# Designing a nanobody against a Gemmobacter ATP-binding protein

Our target is an ATP-binding protein from Gemmobacter.

Target sequence: MVFERSHFRADPVSVRAALQRFEQGSVLGPLGADHRDCVLLVLAEVLNNVAEHAYAGDAGPVAVALRLRGRSIEARVVDRGGVAPALGIGRACDPLALPEGGFGTGLIRTLASGICQESRMGCNILQFRMDVDNVA

Starting nanobody, numbered sequentially along the chain: QVQLVESGGGLVQAGGSLRLSCAASGSISSKSAFGWYRQAPGKQRELVAAIFGRRGTFYADSVKGRFTISRDNAKNTVYLQMNSLKPGDTAVYYCNLGLLEVYTVEDYWGQGTQVTVSS

Every structure and every shift in binding we discuss is a prediction, not a measurement.

## 1. Y103->F

Y103->F, in the binder's CDR3 loop, is predicted to strongly disfavor binding. The tyrosine lies against the target's R16, L19, Q20 and E23, and hydrogen-bonds to E23. With phenylalanine, no reliable binding arrangement emerges. Only a hydroxyl has gone, so we can infer that its bond to the glutamate matters. The starting design remains the current lead.

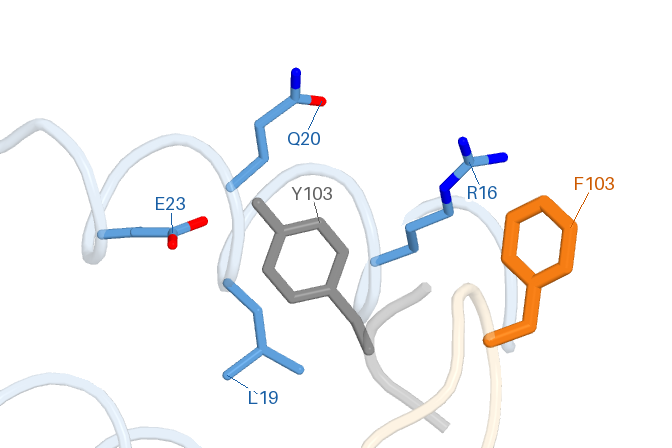
Y103->F overlaid on the earlier pose, with the old side chain gray, the new one orange, and target R16, L19, Q20 and E23 blue. Here and below, any dashes link polar atoms that lie close in one sampled model; only those that persist from model to model count as bonds in the text.

## 2. A33->P/G98->V/Y103->L

A33->P/G98->V/Y103->L, placed in the current lead, shifts predicted binding sharply downward. Beforehand, A33 in CDR1 rests on target F103, and G98 in CDR3 grazes target L41 and F103. Afterward, the binder cannot be placed with confidence. Leucine cannot make the tyrosine's bond to target E23, which may be explanation enough, but we cannot separate the three changes.

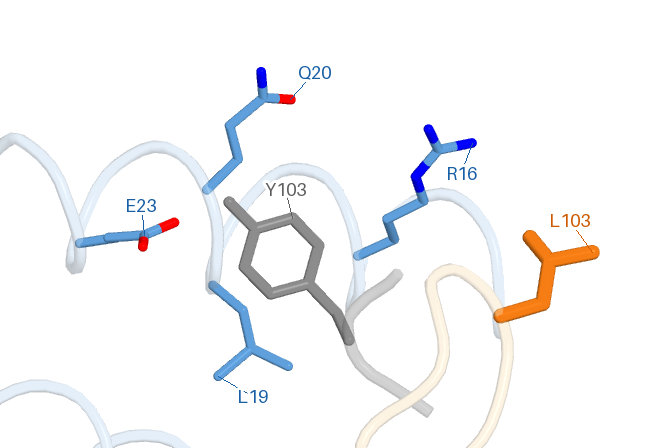
Y103->L overlaid on the earlier pose, beside target R16, L19, Q20 and E23.

## 3. N96->D/L100->M/Y103->D

The N96->D/L100->M/Y103->D mutant's predicted affinity falls steeply. In the lead's CDR3, N96 touches target F103, and L100 sits on target L40 and L41. The mutant gives us no trustworthy pose. An aspartate replacing the tyrosine could be repelled by target E23, though the other changes may contribute. We keep the starting design.

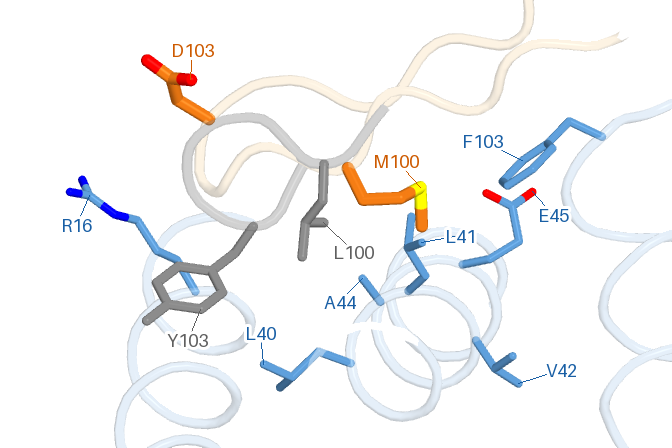
Y103->D/L100->M overlaid on the earlier pose, with target R16, L40, L41, A44, E45 and F103.

## 4. G98->R

If the binder undergoes G98->R, its complex is expected to form more readily. Where glycine hardly reached the target, arginine makes a salt bridge with target E45 and leans on target F103. That charge pairing is a plausible source of the gain.

The binder also repositions. Its K31 gains a salt bridge to target D37, while its A50 and F52 meet target T110 and L41, respectively. Binder A33, L47 and R54 lose their respective contacts with target F103, T110 and D34. This mutant becomes the current lead.

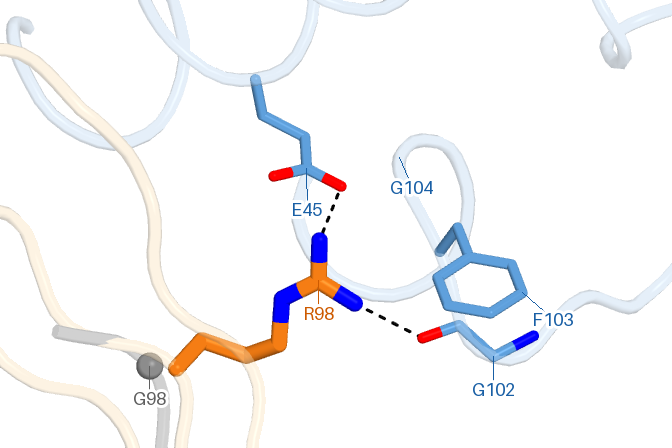
G98->R with target E45, G102, F103 and G104.

## 5. V105->L

If we apply V105->L in CDR3, computed binding goes up. Valine touches L41, A44 and E45 on a target helix. Leucine keeps A44 and E45 but trades L41 for N48, and binder L100 now reaches target A44 too. The longer aliphatic side chain seems to fit this helical surface better. We carry it forward with the arginine.

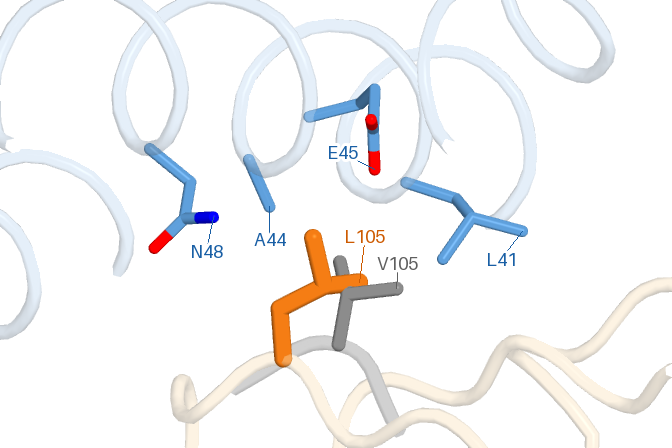
V105->L with target L41, A44, E45 and N48.

## 6. R98->S

The R98->S mutant is modelled as a worse binder than the current lead. Serine touches target L107, but the salt bridge to target E45 disappears. Binder F52 also loses target D37, and binder L105 loses target N48. This supports the idea that the position needs both reach and positive charge, and arginine stays.

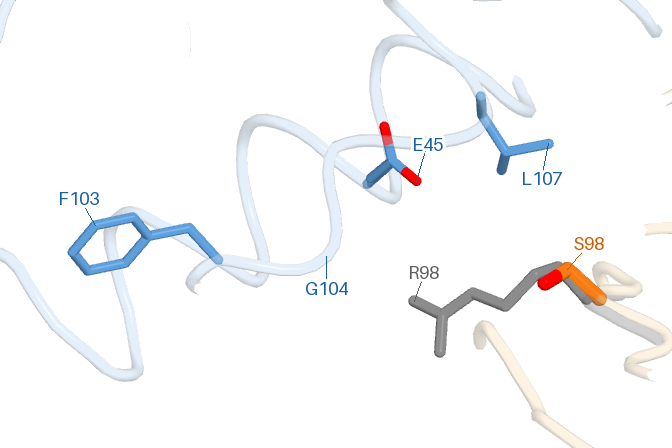
R98->S with target E45, F103, G104 and L107.

## 7. L100->F

L100->F, within CDR3, heavily disfavors predicted binding. Leucine contacts target L40 and A44. Phenylalanine keeps both and adds target L41, while binder L47 picks up target T110. However, binder S30 and K31 lose their polar links to target D37, and binder L105 leaves target N48. Perhaps the bulky ring fits only at the expense of other contacts. We retain leucine.

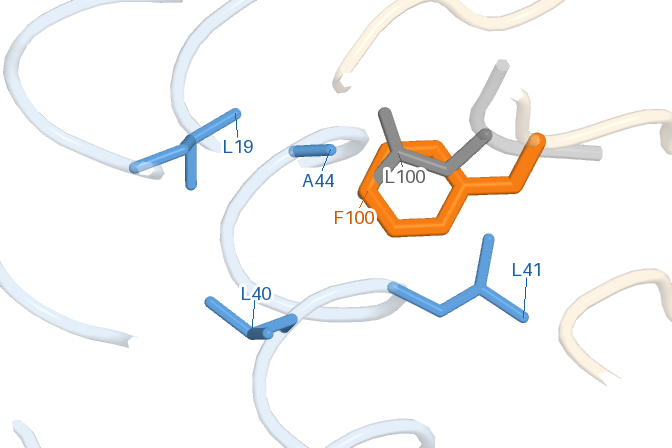
L100->F with target L19, L40, L41 and A44.

## 8. A50->Q

A50->Q, introduced into the current lead, leaves predicted binding about where it was. This CDR2 alanine touches target T110, whereas glutamine touches target L107. The larger polar side chain apparently just exchanges one contact for another, so the lead keeps alanine.

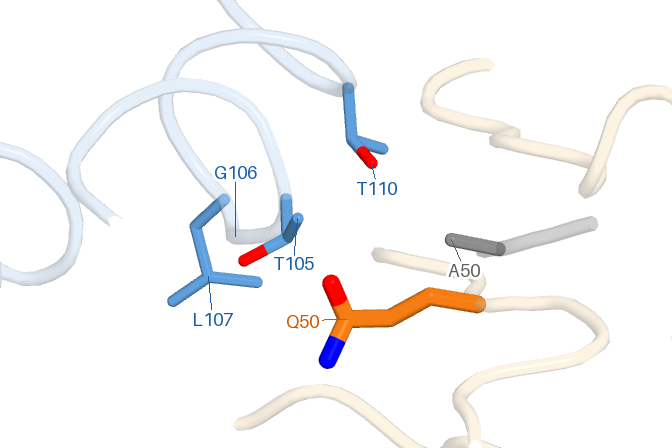
A50->Q with target T105, G106, L107 and T110.

## 9. L105->H

The L105->H mutant's computed affinity drops sharply. Leucine lies along target A44, E45 and N48. Histidine instead rests against target E52 and hydrogen-bonds to it. The binder shifts, and its S30, K31 and F52 all lose contacts with target D37. The new polar bond appears to be poor compensation, and we stay with leucine.

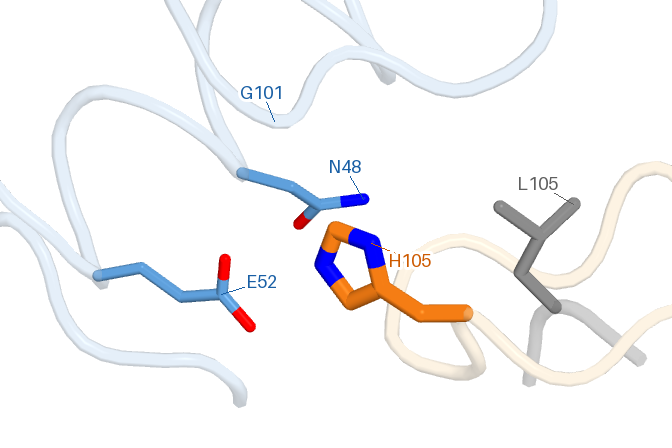
L105->H with target N48, E52 and G101, the earlier binder superimposed on the new pose.

## 10. D107->E

With D107->E, the complex is predicted to form about as readily as before. In the current lead, this CDR3 aspartate only brushes target F103, and glutamate finds no lasting partner. Lengthening an acid on the fringe of the interface seems to matter little. The lead is unchanged.

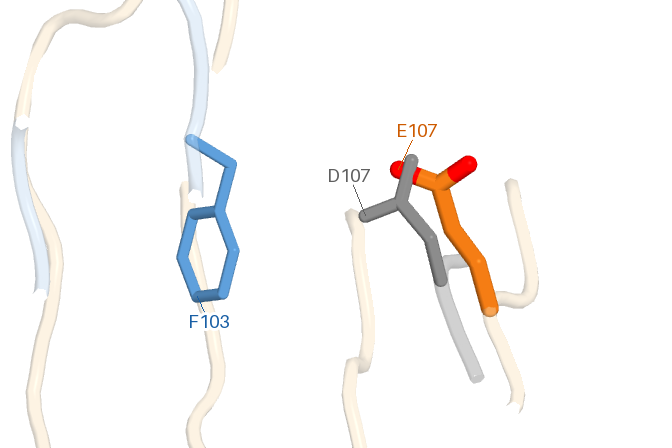
D107->E with target F103.

## 11. G56->L/T104->G

Apply G56->L/T104->G, and modelled binding goes up. In CDR2, glycine had no stable contact, but leucine settles against target D34, H35 and C38. In CDR3, position 104 barely reaches target R16 either way.

The pose moves, bringing the binder's framework residues Y37 and R45 onto target T105, with Y37 hydrogen-bonding to its backbone. Binder S30, K31 and F52 give up contacts with target D37, so those appear dispensable here. The leucine's added packing is a tempting explanation, but neither change is tested alone. Both enter the current lead.

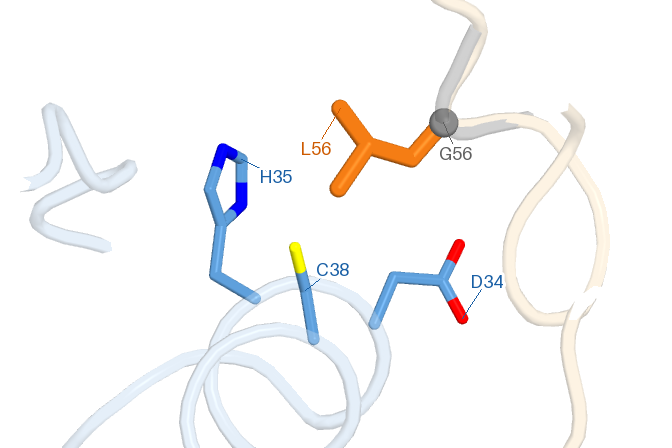
G56->L with target D34, H35 and C38, the earlier binder superimposed on the new pose.

## 12. R54->K/R55->G/V102->G

The R54->K/R55->G/V102->G mutant is predicted to be a better binder than the current lead. The two CDR2 arginines only skimmed target D34. Now binder K54, G55 and neighboring G53 make backbone hydrogen bonds to it. K54 also packs against it, and binder F52 gains target D34 and D37. In CDR3, position 102 remains in marginal contact with target R16.

Glycine's flexibility may let CDR2 curl around the aspartate, although the credit belongs to the group. We carry all three changes forward.

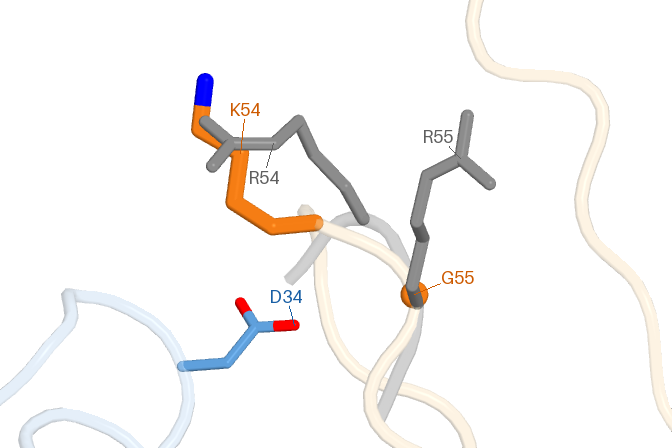
R54->K/R55->G with target D34.

## 13. F52->L/G55->R/Y103->H

F52->L/G55->R/Y103->H, spanning CDR2 and CDR3, is expected to disfavor binding. Binder F52 covers target D34, D37, C38, L41 and L111, while leucine holds only C38 and L111. The backbone bonds from binder positions 53 to 55 to target D34 also vanish, although binder F58 gains target T110.

Histidine preserves the hydrogen bond to target E23 and most of the tyrosine's packing. That might explain why this loss is milder than with the earlier tyrosine replacements, but the accompanying changes blur the comparison. The current lead stands.

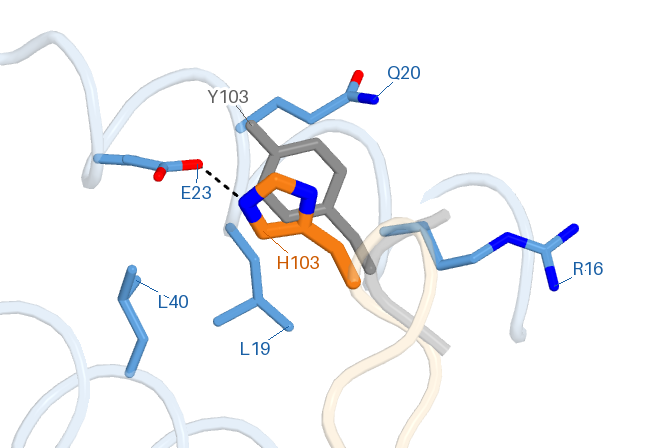
Y103->H with target R16, L19, Q20, E23 and L40.

## 14. L100->W/Y103->S/L105->S

L100->W/Y103->S/L105->S, placed in the current lead's CDR3, shifts computed binding far downward. As the pose moves, tryptophan meets target D37 instead of L40 and L41. Serine at 103 retains only target R16, with a backbone hydrogen bond, and serine at 105 abandons target A44 and E45. Binder R98 also swaps target L107 for L41. Losing so much hydrophobic packing probably hurts, though no single change can be blamed. We keep none of them.

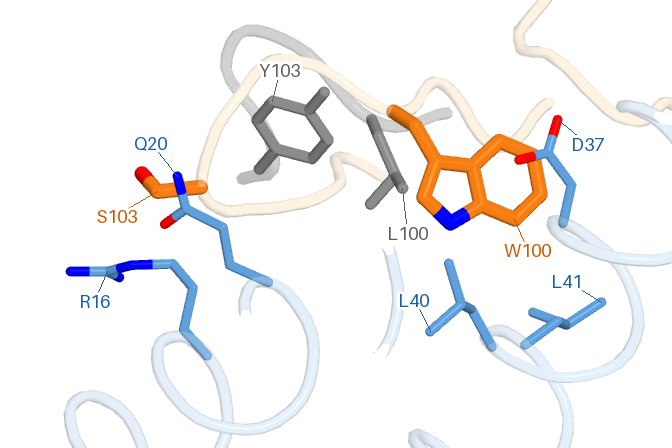
Y103->S/L100->W with target R16, Q20, D37, L40 and L41, the earlier binder superimposed on the new pose.

## 15. L56->F/R98->H/G104->Y

Predicted affinity decreases greatly for L56->F/R98->H/G104->Y. Phenylalanine at 56 touches target H35, C38 and L111 but lacks leucine's backbone bond to target D34, and binder G53 loses its bond there too. Histidine at 98 offers target E45 a hydrogen bond in place of a salt bridge, without arginine's bonds to target T105.

Tyrosine at 104 does pack against target R16, and binder S30 and K31 regain their polar links to target D37. The combined losses presumably outweigh these gains, and the lead stays.

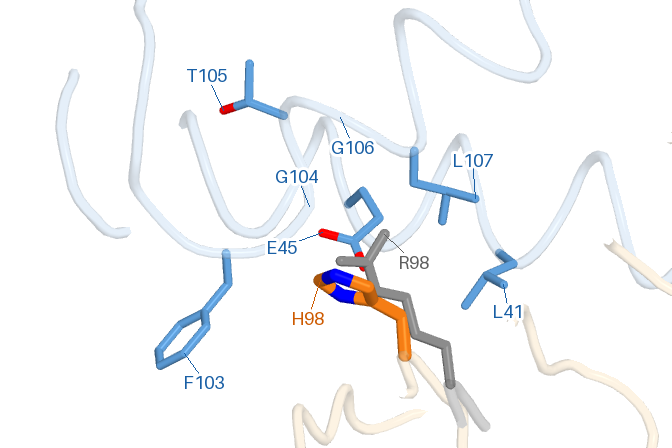
R98->H with target L41, E45, F103, T105 and L107.

## 16. D107->E

If the current lead undergoes D107->E, its complex is expected to form about as readily. Aspartate grazes target F103, and glutamate grazes target T105. Even in this altered background, neither acid appears to contribute much, so we keep aspartate.

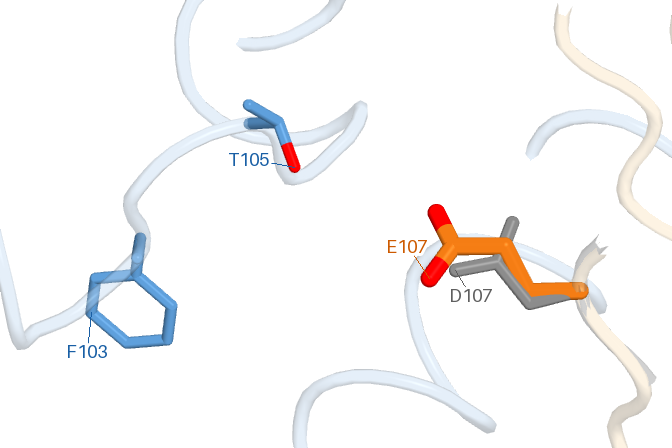
D107->E with target F103 and T105.

## The resulting design and what the target wants

The best design is mutant 12, predicted to bind far better than the start, with a confidently modelled interface. It carries R54->K/R55->G/G56->L/G98->R/V102->G/T104->G/V105->L.

Final sequence: QVQLVESGGGLVQAGGSLRLSCAASGSISSKSAFGWYRQAPGKQRELVAAIFGKGLTFYADSVKGRFTISRDNAKNTVYLQMNSLKPGDTAVYYCNLRLLEGYGLEDYWGQGTQVTVSS

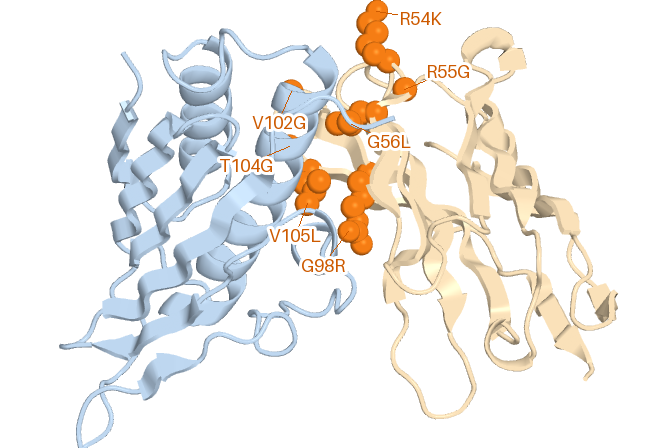
The whole final complex, with the target pale blue, the binder pale orange, and side chains that differ from the start as orange spheres.

So what do the predictions favor? In the binder's CDR3, they favor tyrosine at 103, packing along a target helix and bonding to its E23. They favor arginine at 98, pairing with target E45, and leucines at 100 and 105, covering target L40, L41, A44 and E45. Single changes support each of these choices.

In CDR2, they favor an aromatic F52, leucine at 56, and a backbone from 53 to 56 that can hydrogen-bond to target D34, with glycine at 55. Here our evidence comes from grouped changes and is less certain. The binder's K31 adds a salt bridge to target E23, and its framework rests on target T105 and T110.

The replacements tried at binder positions 50 and 107 make little predicted difference. What the predictions warn against is removing the hydroxyl at binder position 103, giving up the long, positive side chain at 98, or putting a bulky ring at 100 or a polar residue at 105, even when the replacement makes a new contact of its own.